The target is a ribosome modulation factor-related protein from Gammaproteobacteria.

Target sequence: MNIKEIDQPKWSLETLNKAYRKGYLFGLSGESNTHCPYQSEVIAAAWEAGWMDGTTAATDASRQTAIA

Starting nanobody, numbered sequentially along the chain: EVQLVESGGGVVQPGGSLRLSCAASGFTFSNAIMYWYRQAAGIERELIASIYPNGRTVYVDSVKGRFTISRDNSENTMYLQMNSLRAEDTGLYYCASLVLNIHGGGLRDNPYWGQGTLVTVSS

This is the structural model for those sequences.
């Protein structure tokens, strides 16, 4: 049970990793980077990095799926 | 094996400068998000600066304009240039890495930490 999204130490690596992973899933699914849910520049940067990598992975995954 | 080794810490007077280095090995440095954290006595470790594979840098407000993070991918090394140092900057400075090997189609979520280098700002 989480009371708030910020109940962890501010800007922990766990928090940054979660933001990266959320962005990654959005990029992988083809969603726009305008859907970033974070206002903080620190967390948003991690999300956007994930989004960029997820977009790249979506392209690679389409090629891998085509050969399977 | 991933290793992060900080160096460059020392004793400096207020207003002074130091340059920290973080030598990295055991992973593809150019794909990693790299961070500097610091920990003062009695306080939780806090993020102060980050640098992304595309060169984007992000700073917390307390160090903006005074600290500069950079990376040299050919040397697998990250740097922190610290200027206009203040007593509140005293602490252990850690480098950290999120090594996310996703170009191979997978996610890694294992953060890596160095051992820390001590910065003391006092007269």

All structures and changes in binding described here come from computation, not experiment.

Does Y35I, in the binder's CDR1, help or hurt?

Prediction: It hurts badly, and the starting design remains the running best. Y35 rests against the target's L13 and L16, neighbours on one face of a helix, whereas the isoleucine variant cannot be placed on the target with confidence. Isoleucine is hydrophobic, but it probably lacks the reach and breadth to cover these leucines as the ring does.

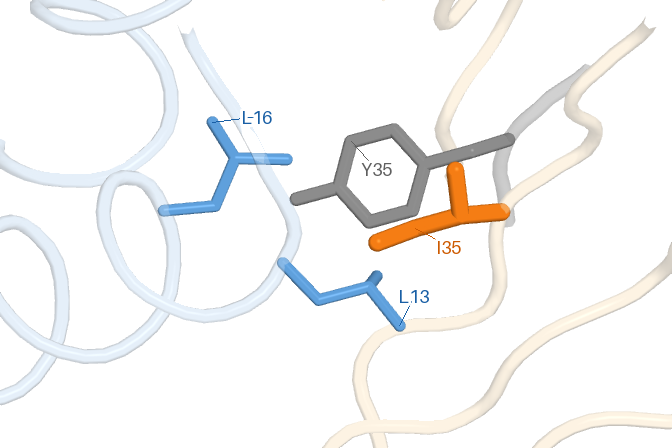
Y35I beside target L13 and L16, with the old side chain in gray, the new one in orange and the target's residues in blue. Dashes in these pictures mark polar contacts in a single prediction; the description keeps to bonds found in a majority of the models.

Is L98F, in the binder's CDR3, likely to strengthen binding?

Prediction: No, it probably weakens it. L98 fits against the target's L13, L16 and N17, and with phenylalanine there, no reliable arrangement of the complex emerges. Both side chains are nonpolar, so the likely problem is shape: a larger, rigid ring may not fit where leucine does.

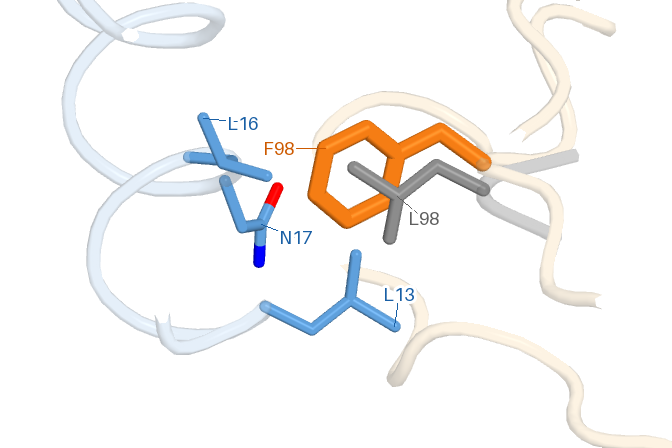
L98F with target residues L13, L16 and N17.

Suppose A96Y were present in CDR3. Would this nanobody become a poorer binder of the target?

Prediction: Yes, a poorer one. The methyl group of A96 touches the target's L13, which is also surrounded by binder residues including Y35, Y37 and W113. The variant's placement is uncertain, but a plausible explanation is that tyrosine overcrowds a space that is already well filled.

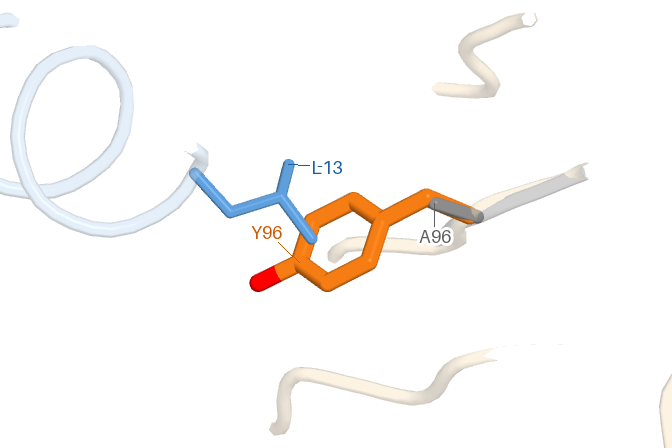
A96Y near target L13, with the variant laid onto the earlier design's pose.

Does the binder's CDR3 mutation L107V help or hurt?

Prediction: Neither, so the running best is unchanged. L107 only grazes the target's R21, and the shorter valine makes similarly faint contact with the target's N17. In this design, the side chain appears to contribute too little for trimming it to matter.

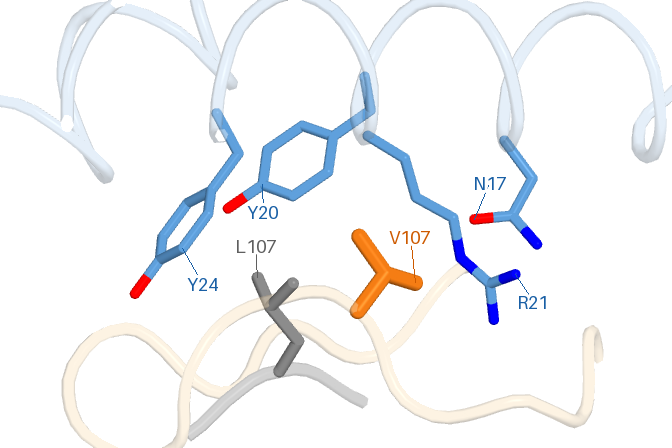
L107V with target residues N17, Y20, R21 and Y24.

Is V58W, in the binder's CDR2, likely to strengthen binding?

Prediction: No, it probably weakens it greatly. V58 sits against the target's helical residues E41 and V42, and the tryptophan variant finds no convincing fit. A compact valine can lie close to a helix, where a bulky indole might force the two surfaces apart.

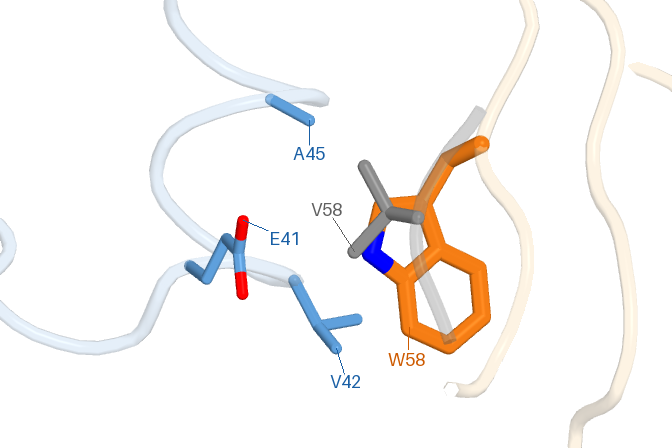
V58W alongside target E41, V42 and A45.

Suppose the same position carried V58H instead. Would the nanobody become a poorer binder?

Prediction: Yes, a far poorer one. Valine's packing against the target's E41 and V42 gives way to a poorly defined complex. Histidine could in principle hydrogen bond to a glutamate, but like tryptophan it brings a ring larger than valine. Together, these variants suggest a preference for a small nonpolar side chain.

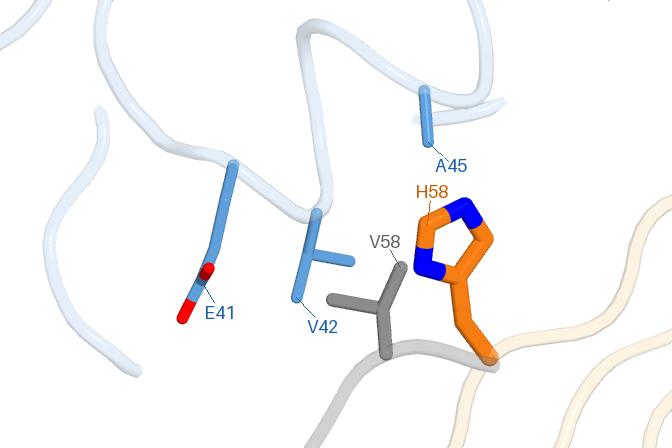
V58H alongside target E41, V42 and A45.

Does I33E, in the binder's CDR1, help or hurt?

Prediction: It hurts. I33 lies against the target's Y20, whose aromatic ring suits a hydrocarbon partner. The glutamate variant has no trustworthy docked position, perhaps because a carboxylate is costly to remove from water and gains little from the face of a ring.

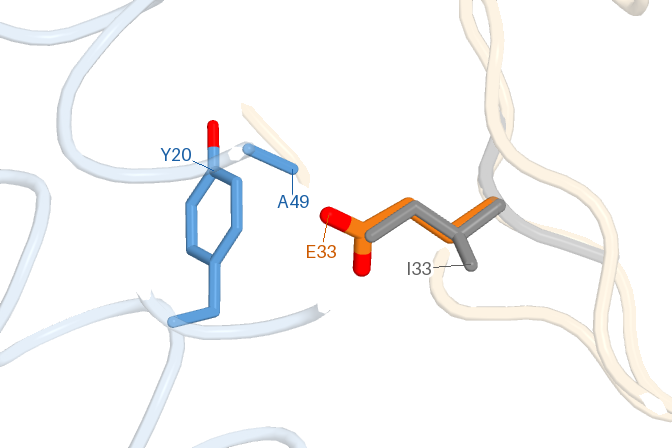
I33E near target Y20 and A49, with the variant laid onto the earlier design's pose.

Is L100W, in the binder's CDR3, likely to strengthen binding?

Prediction: No, it probably weakens it. L100 also leans on the target's Y20. Although tryptophan can stack with tyrosine, this variant's position on the target is unresolved, and the indole may simply be too large for the site. The starting design is still the running best.

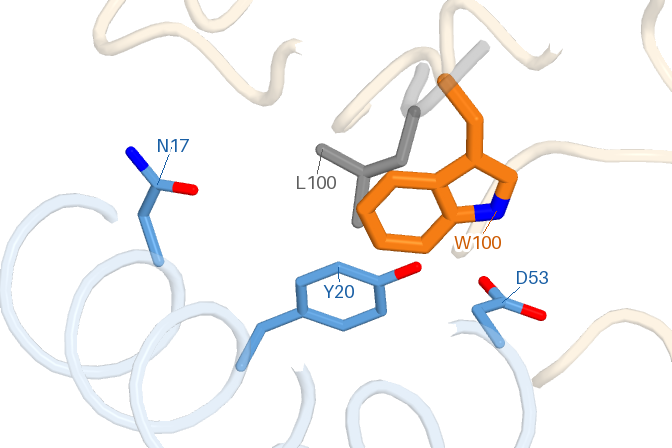
L100W with target residues N17, Y20 and D53.

Suppose P53R were present in CDR2. Would the nanobody become a poorer binder?

Prediction: No, a better one. The binder's P53 has no consistent contact with the target, while arginine reaches across to form a salt bridge with the target's D53. The gain probably comes from giving this acidic residue a long, positively charged partner at a previously idle position. P53R is carried forward in the running best.

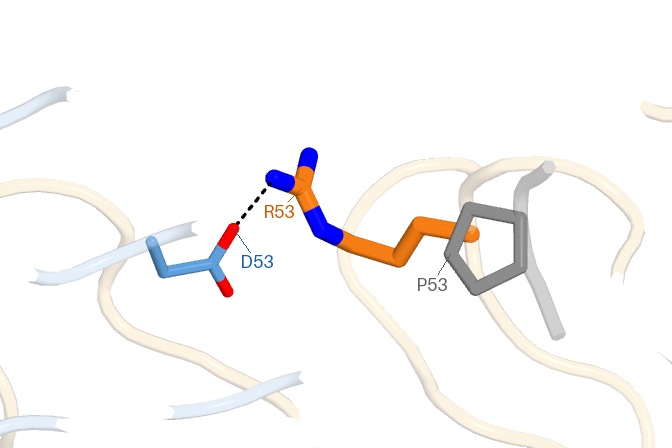
The binder's P53R mutation and the target's D53.

With R53 in place, does the binder's CDR3 mutation L100V help or hurt?

Prediction: It helps, and joins P53R in the running best. Valine keeps leucine's contact with the target's Y20. Elsewhere in the loop, the binder's L107 now meets Y20 too, and its I102 regains the contact with target D53 seen in the starting design. A smaller side chain may let CDR3 settle closer, which would also fit the poorer result with tryptophan.

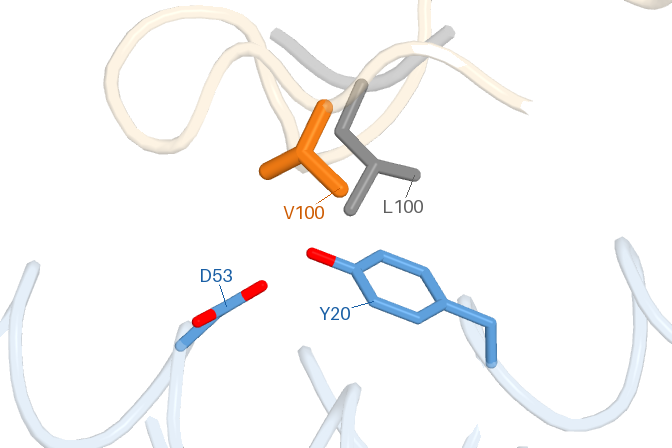
L100V with target residues Y20 and D53.

Is Y35V, in CDR1 of this running best, likely to strengthen binding?

Prediction: No, it probably weakens it severely. Tyrosine spans the target's L13 and L16, while the valine variant yields no dependable complex. Like isoleucine, valine branches close to the backbone, and it is shorter still, so it presumably leaves a gap beside these leucines.

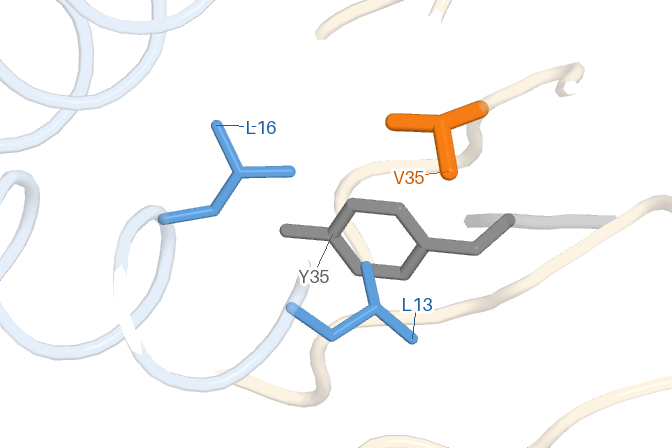
Y35V beside target L13 and L16.

Suppose that CDR1 position carried Y35D. Would the nanobody become a poorer binder?

Prediction: Yes, a much poorer one. The ring that covers the target's L13 and L16 is gone, and how the variant would sit is unclear. Aspartate likely adds a second difficulty to its short reach, by placing a negative charge against a nonpolar surface.

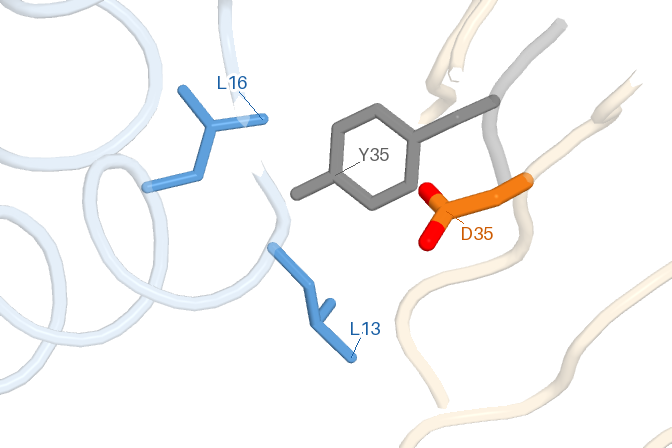
Y35D beside target L13 and L16.

Does Y35L, at the same binder position, help or hurt?

Prediction: It hurts, though less than the other replacements here, and Y35 stays. Leucine keeps the contact with the target's L13 but loses the one with L16. Branching farther from the backbone may make it a better stand-in for the ring than isoleucine or valine, yet it covers only part of the patch.

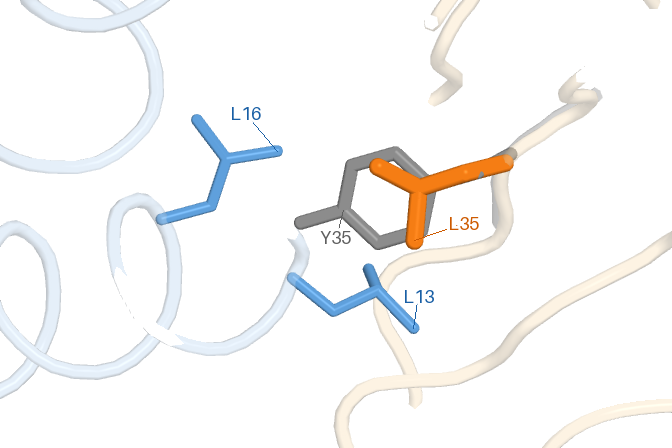
Y35L beside target L13 and L16.

Is D109T, in the binder's CDR3, likely to strengthen binding?

Prediction: Yes, likely. D109 makes no lasting contact, whereas threonine hydrogen bonds to the target's N17 and R21 and nestles against its Y20. A hydroxyl paired with a methyl group seems well suited to this partly polar, partly aromatic helix face.

Other CDR3 contacts shift as well. The binder's I102 and L107 gain packing against target Y24, and the backbone hydrogen bond to Y24 passes from binder I102 to G105. Meanwhile, binder L98 loses touch with target L13, and binder H103 with target D60. The benefit may therefore reflect the whole loop's adjustment. D109T is kept in the running best.

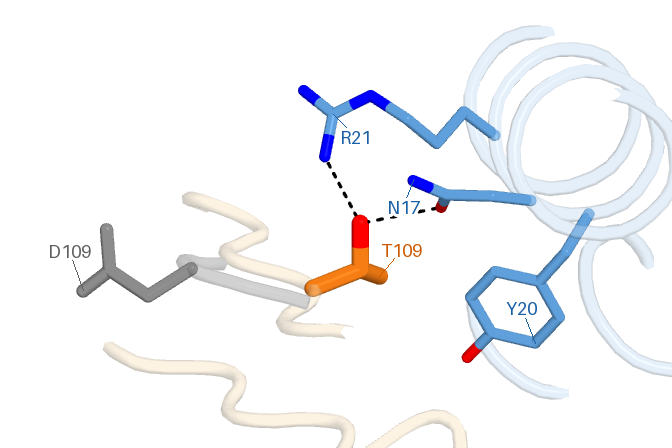
D109T with target N17, Y20 and R21, the old binder laid onto the new pose.

Suppose G105D were present in CDR3. Would the nanobody become a poorer binder?

Prediction: No, about as good as before, and the mutation is not kept. Aspartate preserves glycine's hydrogen bond to the target's Y24, which makes sense for a bond formed by the binder's backbone. It also adds contact with the target's L28, but a charged group probably gains little from touching leucine.

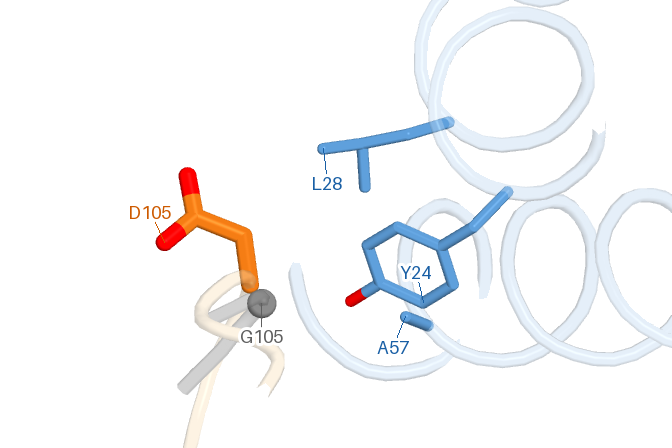
G105D with target residues Y24, L28 and A57.

Does P111A, in the binder's CDR3, help or hurt?

Prediction: Neither, so the running best retains proline. Both side chains rest against the target's L13. A small nonpolar group appears sufficient here, with no evident need for the backbone restraint that proline's ring supplies.

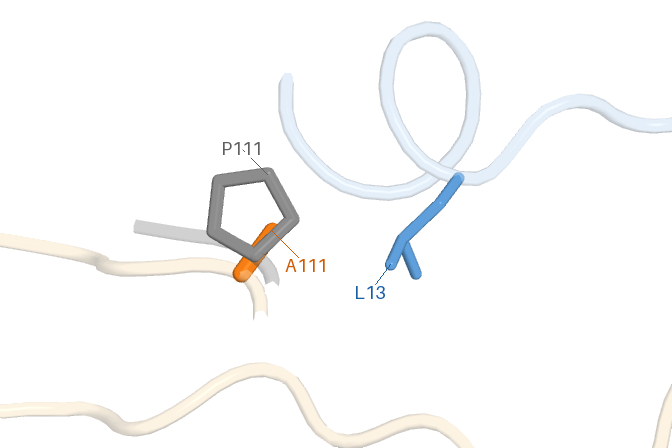
P111A next to target L13.

Is R108D, in the binder's CDR3, likely to strengthen binding?

Prediction: No, it is probably neutral, and R108 stays. Reversing the charge near the target's R21 could turn repulsion into attraction, but arginine and aspartate each only brush that residue, and no salt bridge forms. The backbone hydrogen bond from binder G105 to target Y24 is lost, with no clear net cost.

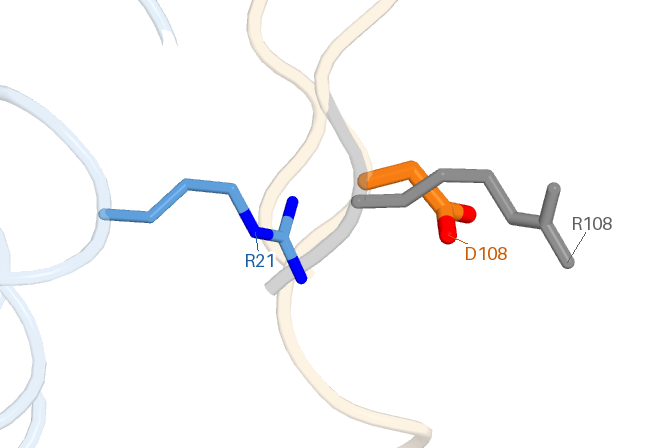
R108D next to target R21.

The best design overall combines P53R, L100V and D109T. It is predicted to bind far better than the starting nanobody, and its interface is modelled with confidence.

Final sequence: EVQLVESGGGVVQPGGSLRLSCAASGFTFSNAIMYWYRQAAGIERELIASIYRNGRTVYVDSVKGRFTISRDNSENTMYLQMNSLRAEDTGLYYCASLVVNIHGGGLRTNPYWGQGTLVTVSS

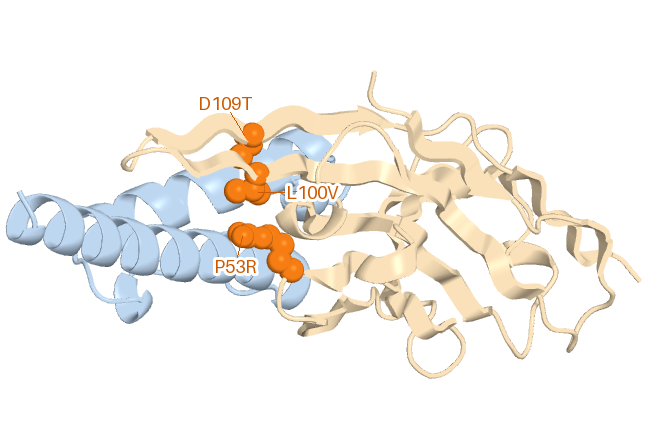
The whole final complex, with the target in pale blue, the binder in pale orange and the side chains changed by P53R, L100V and D109T as orange spheres.

The predictions favor a binder that closely covers the target's hydrophobic W11, L13 and L16. Binder Y35 is central, and its broad ring outperforms every aliphatic or acidic replacement tried. Framework residues Y37, L47 and W113 add to this cover, with Y37 also hydrogen bonding to the target's backbone, although no variant tests them. Nearby, alanine is preferred to tyrosine at binder position 96, and leucine to phenylalanine at 98.

Along the target's N17, Y20, R21 and Y24, the favored binder has a nonpolar isoleucine at 33, a compact valine at 100, and a threonine at 109 that can both pack and hydrogen bond. On the target's acidic stretch from E41 to D53, it offers a small valine at 58 and an arginine at 53, supported in the model by packing from binder Y52 and salt bridges from binder R56 and K64.

Binder positions 105, 107, 108 and 111 tolerate the mutations tried, though 107 is varied only before it acquires its closer contacts. The predictions argue against losing the ring at 35, putting a negative charge at 33 or 35, and forcing bulky rings into 58, 96, 98 or 100.